Nanobody designs against a Bacteroidota carboxypeptidase regulatory-like domain-containing protein

Target sequence: MRKMRTLTIILTLATLATFTSCDCVQNVTGTVIDEQTEQPIQNAHVQKENKENDQADTDDKGNFEIMSISGGIFGCPPMTIIVSKEGYESKTLEIDNAQHETIKLQKIE

Starting nanobody: DVQLQASGGGSVQAGGSLRLSCVASQNISSFDAVGWYRQVPGSQRERVALIFDERTFYAGSVEGRFTISRDNAKNSIYLQMNNLKPEDSAVYYCRAARRKAYWGQGTQVTVSS

This is the structural model for those sequences.
Amino acid sequence: MRKMRTLTIILTLATLATFTSCDCVQNVTGTVIDEQTEQPIQNAHVQKENKENDQADTDDKGNFEIMSISGGIFGCPPMTIIVSKEGYESKTLEIDNAQHETIKLQKIE
Amino acid sequence: DVQLQASGGGSVQAGGSLRLSCVASQNISSFDAVGWYRQVPGSQRERVALIFDERTFYAGSVEGRFTISRDNAKNSIYLQMNNLKPEDSAVYYCRAARRKAYWGQGTQVTVSS
Repeated sequence: MRKMRTLTIILTLATLATFTSCDCVQNVTGTVIDEQTEQPIQNAHVQKENKENDQADTDDKGNFEIMSISGGIFGCPPMTIIVSKEGYESKTLEIDNAQHETIKLQKIE
Repeated sequence: DVQLQASGGGSVQAGGSLRLSCVASQNISSFDAVGWYRQVPGSQRERVALIFDERTFYAGSVEGRFTISRDNAKNSIYLQMNNLKPEDSAVYYCRAARRKAYWGQGTQVTVSS
């Protein structure tokens, strides 16, 4: 048996690998507020699910911008983020790329 | 707290070049994202060039014409803009971020035909 068919499969996989190496920058913004008082929550932690080093903290107005690098053949996929703050229940949500979300956290009593 | 000061904007004829500079009050080596953004009146601010985790990204409309760089020793971020076009006219902002983002004041770039 010739090895040419195995080489063909390898070449095809290599072509697909190069195509899937296209990276995009995910960029999501939002505002984190207390659900009851609607006051901004400063220093809330925002991280990408399963990629903890891609993170941001909210500013004094509760605003954040979180960035990550993702592979995408047809643009940047949505980002799943985890929003947390001591004394509040953590919240996990999916946000479309380049969207802004108001995120309300519930206090733990 | 980090202060960023952007400069180098101005008026230039199409085909010309400009170099924008942004000086940080702290060592920029501590940031994992540094970039340049621009805004045209009536539009959203858009990313033009970015260094993120030591990789460089450009908007398609400026790729091959603009070059972002940073000089950690000078606490500076640069945008070299070559072969400028009227559609590049905008206010340009620098940004540096790690967990929080800091923005420079805008510098106007105007490209005339």

The site lay mostly on the target's strands, with a hydrophobic patch at Val25, Met67 and Ile69 and acidic side chains at Asp23, Asp54, Asp57 and Glu65. The nanobody met the patch with CDR2 and framework Arg47, while its CDR3 reached the target's Asp57 and Glu65. Residues are numbered sequentially along each chain, without an antibody numbering scheme. All structures and rankings came from computer prediction, and none from measurement.

Each design was compared with the parent sequence, the best up to that point, and changes always refer to the nanobody.

F57Y, in CDR2, ranked far worse. Phe57 had rested against the target's Val25 and Ile69, but with tyrosine no reliable binding arrangement was predicted. The added hydroxyl may have been hard to accommodate on this nonpolar surface.

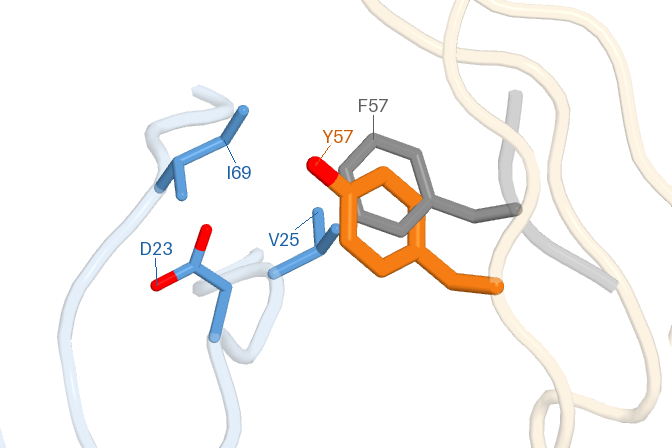
F57Y near the target's Asp23, Val25 and Ile69, with the old side chain in gray, the new one in orange and target residues in blue. Only one of the repeated predictions is pictured each time, with dashes for its possible hydrogen bonds; only those that persist from model to model count as bonds in the text.

F57L also ranked far worse and left the nanobody's placement uncertain. Leucine is hydrophobic but smaller and branched, so the two results suggested that Val25 and Ile69 suited a flat, wholly nonpolar ring.

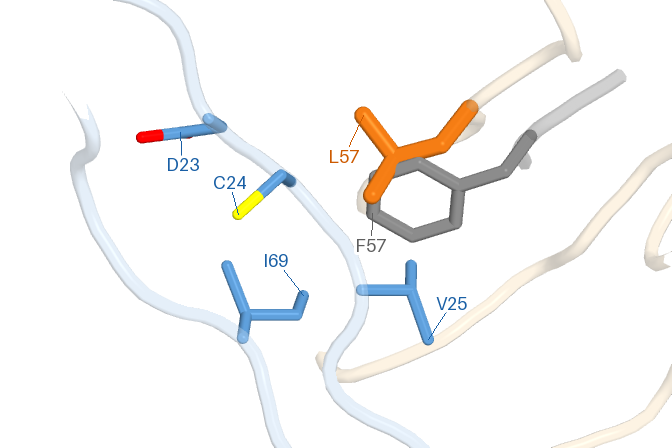
F57L with the target's Asp23, Cys24, Val25 and Ile69.

R99N, in CDR3, ranked worse. Arg99 had lain along the target's Gln55 and Asp57, holding the latter through both a salt bridge and a hydrogen bond between backbones. Asparagine, short and neutral, gave no dependable model of the complex.

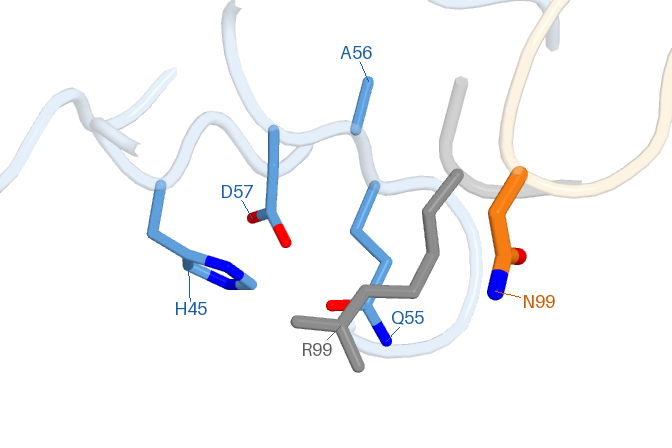
R99N with the target's His45, Gln55, Ala56 and Asp57.

With R99Y the design again ranked worse, and its position on the target was unresolved. Bulk alone apparently could not replace arginine's long, flexible chain.

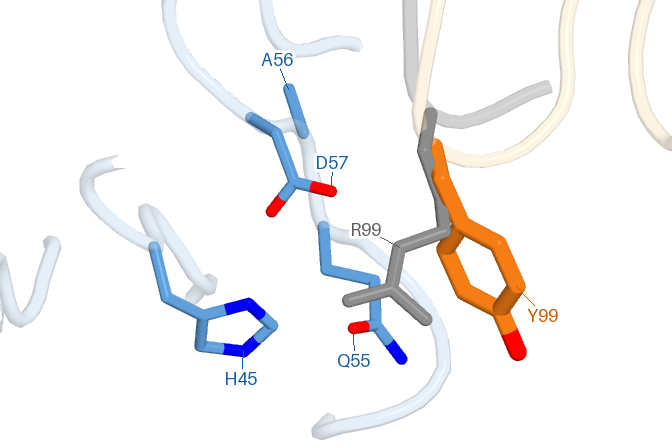
R99Y beside the target's Gln55 and Asp57.

K100T ranked worse. Lys100, also in CDR3, had touched the target's Asp57 and hydrogen-bonded to its Asn43. Threonine may have been too short to reach this surface, although the model was too uncertain to show it.

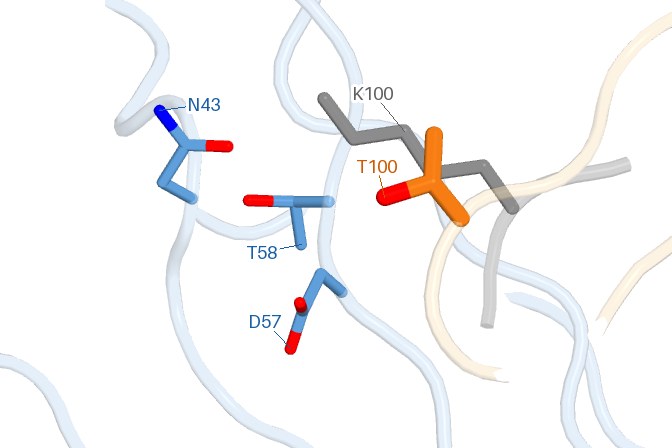
K100T with the target's Asn43, Asp57 and Thr58.

F52L ranked better and became the parent sequence. In CDR2, Leu52 touched the same target residues as the phenylalanine had: Met67, Ser68 and Ile69. The contacts therefore did not explain the gain, though a smaller hydrophobic side chain may have fitted more comfortably.

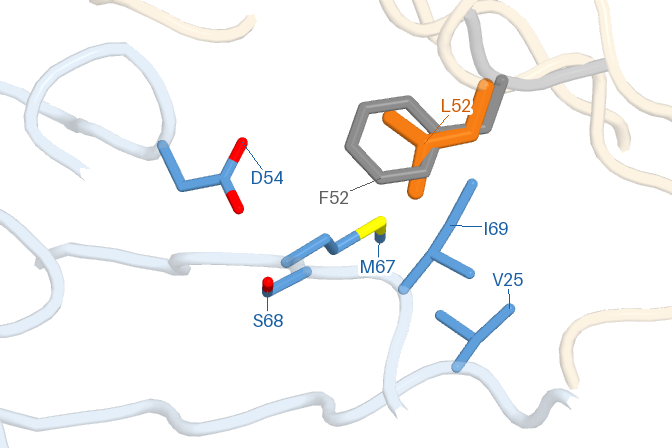
F52L with the target's Met67, Ser68 and Ile69.

R99G ranked worse. In the new parent sequence, Arg99 also hydrogen-bonded to the target's His45. Glycine only grazed the site, giving up that bond and both links to target Asp57, and the nanobody's Lys100 lost its bond to target Asn43. Since even the backbone bond disappeared, the side chain probably helped hold the loop in place.

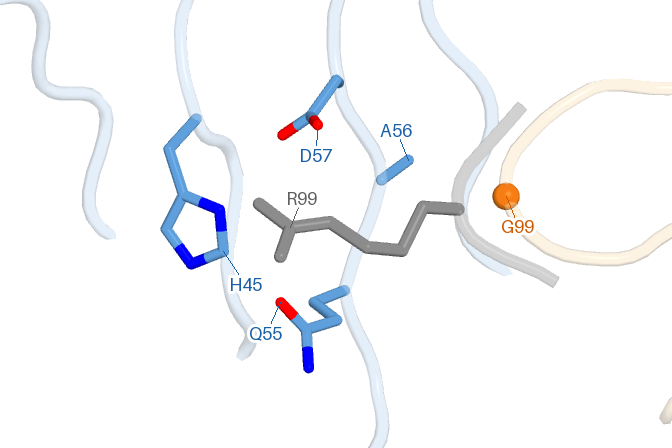
R99G with the target's His45, Gln55, Ala56 and Asp57.

T56E left the ranking about the same and was not kept. Neither residue at this CDR2 position made a lasting contact with the target. The nanobody's neighboring Arg55 gained packing against target Asp23, without evident benefit.

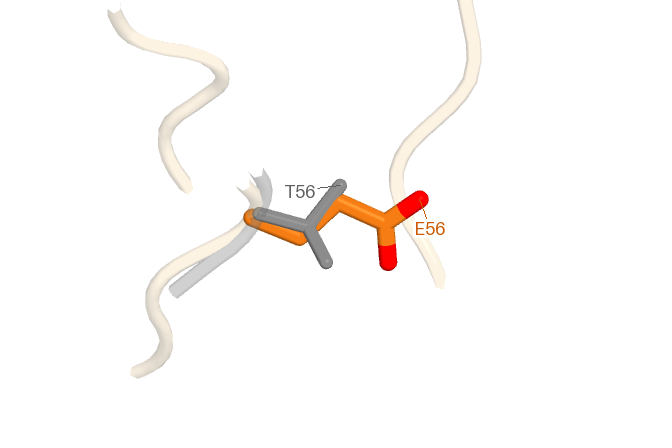
T56E, with no target residue near enough to be drawn.

L50Y+R55Y, both in CDR2, ranked worse. Tyr50 preserved leucine's contacts with the target's Val25 and Met67, while Tyr55 stayed against Ile69 but lost arginine's salt bridge to Asp23. The nanobody's Tyr37 and Arg47 gained polar contacts with target Glu65, and its Asp53 no longer sat close to target Asp54, yet these did not compensate. The missing salt bridge was a plausible cause, but neither change was tested alone.

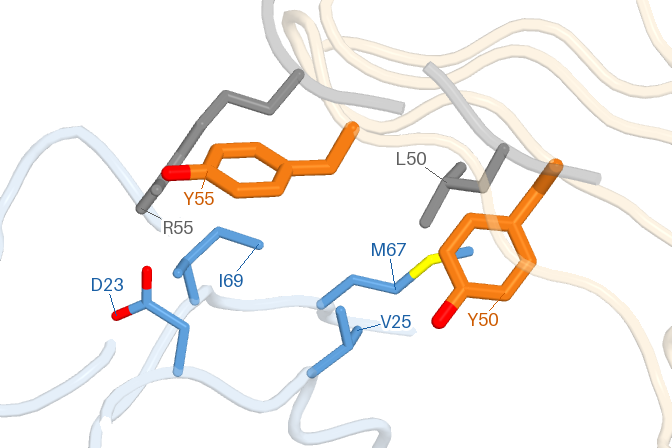
L50Y+R55Y with the target's Asp23, Val25, Met67 and Ile69.

R99D ranked far worse. Aspartate kept none of arginine's contacts, and the bond from nanobody Lys100 to target Asn43 went too, despite some added CDR2 packing. A short, negative side chain was probably repelled by the target's Asp57.

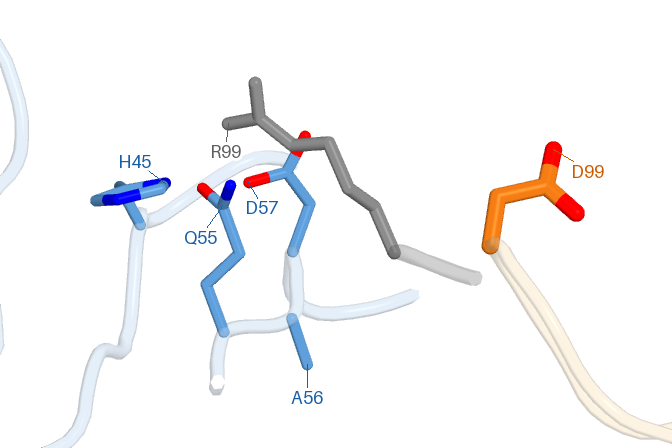
R99D near the target's His45, Gln55 and Asp57.

The pair D32S+L50P ranked worse. In CDR1, Asp32 had only brushed the target's Asn53, and serine made no persistent contact. Proline at 50 lost target Val25 and scarcely reached Met67, while the nanobody's Arg47 and Leu52 picked up the target's Asn27 and Val25, respectively. Lost hydrophobic packing or a distorted backbone at 50 seemed the likelier cause, though the changes were not separated.

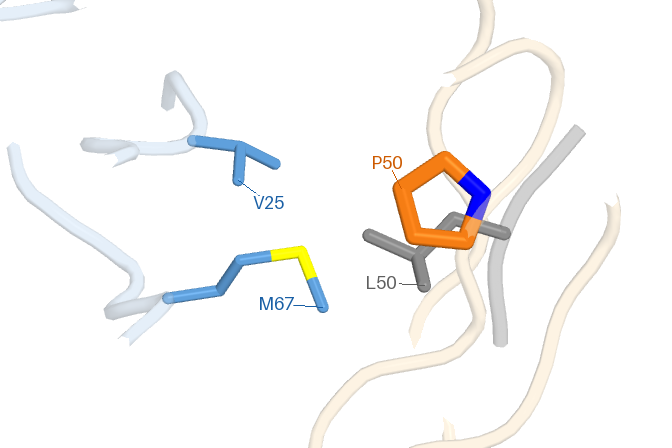
L50P with the target's Val25 and Met67.

R98L+R99M ranked level with the parent sequence, which was retained. Position 98 in CDR3 was marginal to the target's Gln55 with either residue. Met99 gave up the salt bridge and the bond to target His45, but still lay along Gln55 and Asp57 and kept the backbone hydrogen bond. At least alongside Leu98, a long, flexible side chain appeared to suffice without a positive charge.

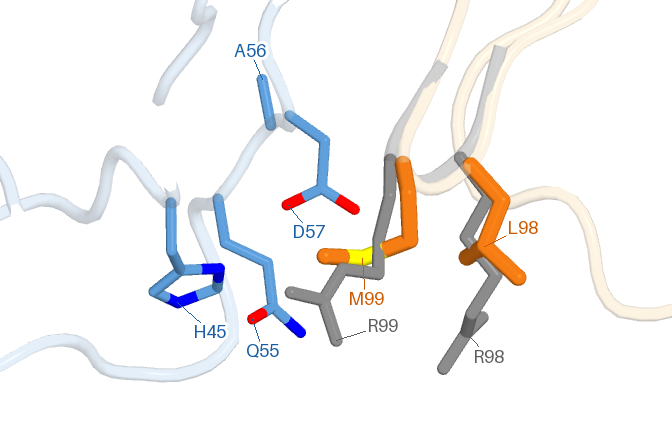
R98L+R99M with the target's His45, Gln55, Ala56 and Asp57.

K100L ranked better and was carried forward. Leucine gave up the hydrogen bond to the target's Asn43 but lay against both Asp57 and Asp59, and the nanobody's Arg99 gained a hydrogen bond to target Gln55. Taken with the threonine result, this suggested that enough side chain to cover the surface mattered more than charge, even beside acidic residues.

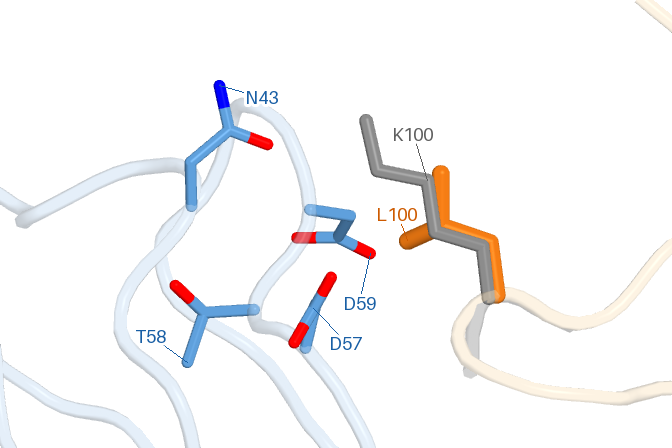
K100L with the target's Asn43, Asp57, Thr58 and Asp59.

D53K+R95K ranked better, and both changes entered the parent sequence. In CDR2, Asp53 had sat near the like charge of the target's Asp54. Lys53 formed a salt bridge there and hydrogen-bonded to the backbone of target Asn53. In CDR3, Lys95 kept arginine's salt bridge to target Glu65. Elsewhere, nanobody Phe57 gained contact with target Asp23, and Arg99 lost its bond to target His45. Turning repulsion into attraction was the most natural explanation, but D53K was never tested alone.

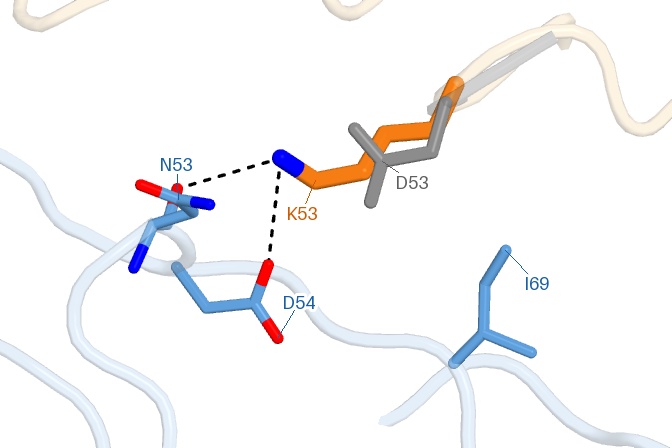
D53K with the target's Asn53, Asp54 and Ile69.

L52T ranked far worse, and the nanobody could no longer be placed with confidence. Leu52 had covered the target's Met67, Ser68 and Ile69. Threonine was presumably too small and polar for a spot that had accepted phenylalanine and favored leucine.

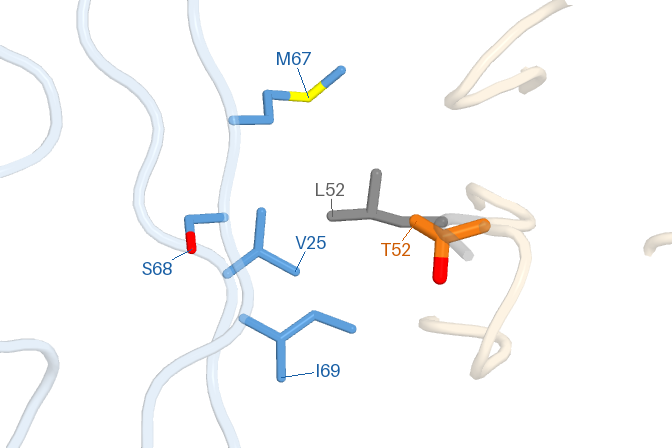
L52T laid onto the parent sequence's pose, with the target's Val25, Met67, Ser68 and Ile69.

A33R, in CDR1, made no real difference to the ranking and was dropped. Arginine lay against the target's Met67, which alanine had hardly reached. However, nanobody Arg47 lost its packing with target Val25, and Arg55 and Phe57 lost theirs with target Asp23, perhaps cancelling the gain.

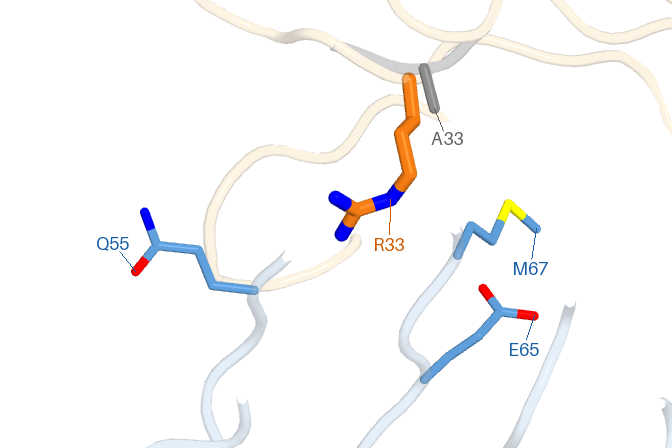
A33R with the target's Gln55, Glu65 and Met67.

The best design overall carried F52L+D53K+R95K+K100L. It ranked far better than the starting nanobody, and its interface was predicted with confidence.

Final nanobody: DVQLQASGGGSVQAGGSLRLSCVASQNISSFDAVGWYRQVPGSQRERVALILKERTFYAGSVEGRFTISRDNAKNSIYLQMNNLKPEDSAVYYCKAARRLAYWGQGTQVTVSS

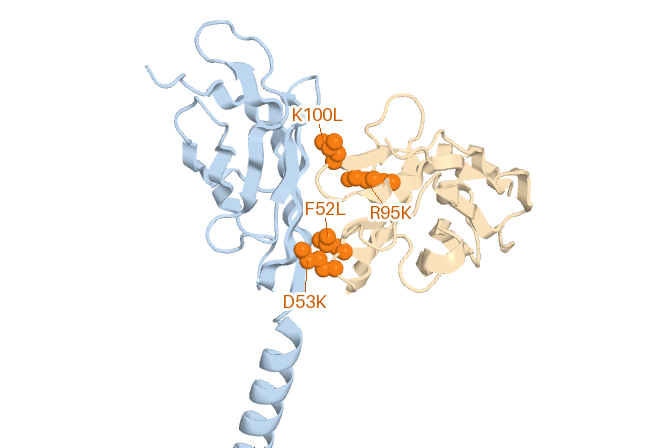
The final complex, with the target in pale blue, the nanobody in pale orange and the side chains that differ from the start as orange spheres.

The predictions favored a close hydrophobic fit over the target's Val25, Met67 and Ile69, supplied by phenylalanine at nanobody position 57 and leucine at 52, with Leu50 and Arg47 also resting on Val25. Around that patch, the best model paired nanobody Lys53, Arg55 and Lys95 with target Asp54, Asp23 and Glu65, respectively, though none of these pairings was tested in isolation. Along the target strand carrying Asp57, the predictions favored a long, flexible residue at nanobody position 99 that preserved the backbone hydrogen bond, followed by leucine at 100.

The predictions argued against tyrosine or leucine at nanobody position 57, threonine at 52 or 100, and short, aromatic or especially acidic residues at 99. Replacing Leu50 or Arg55 also fared poorly, though only in paired changes, while the changes tried at 33 and 56 offered no predicted advantage.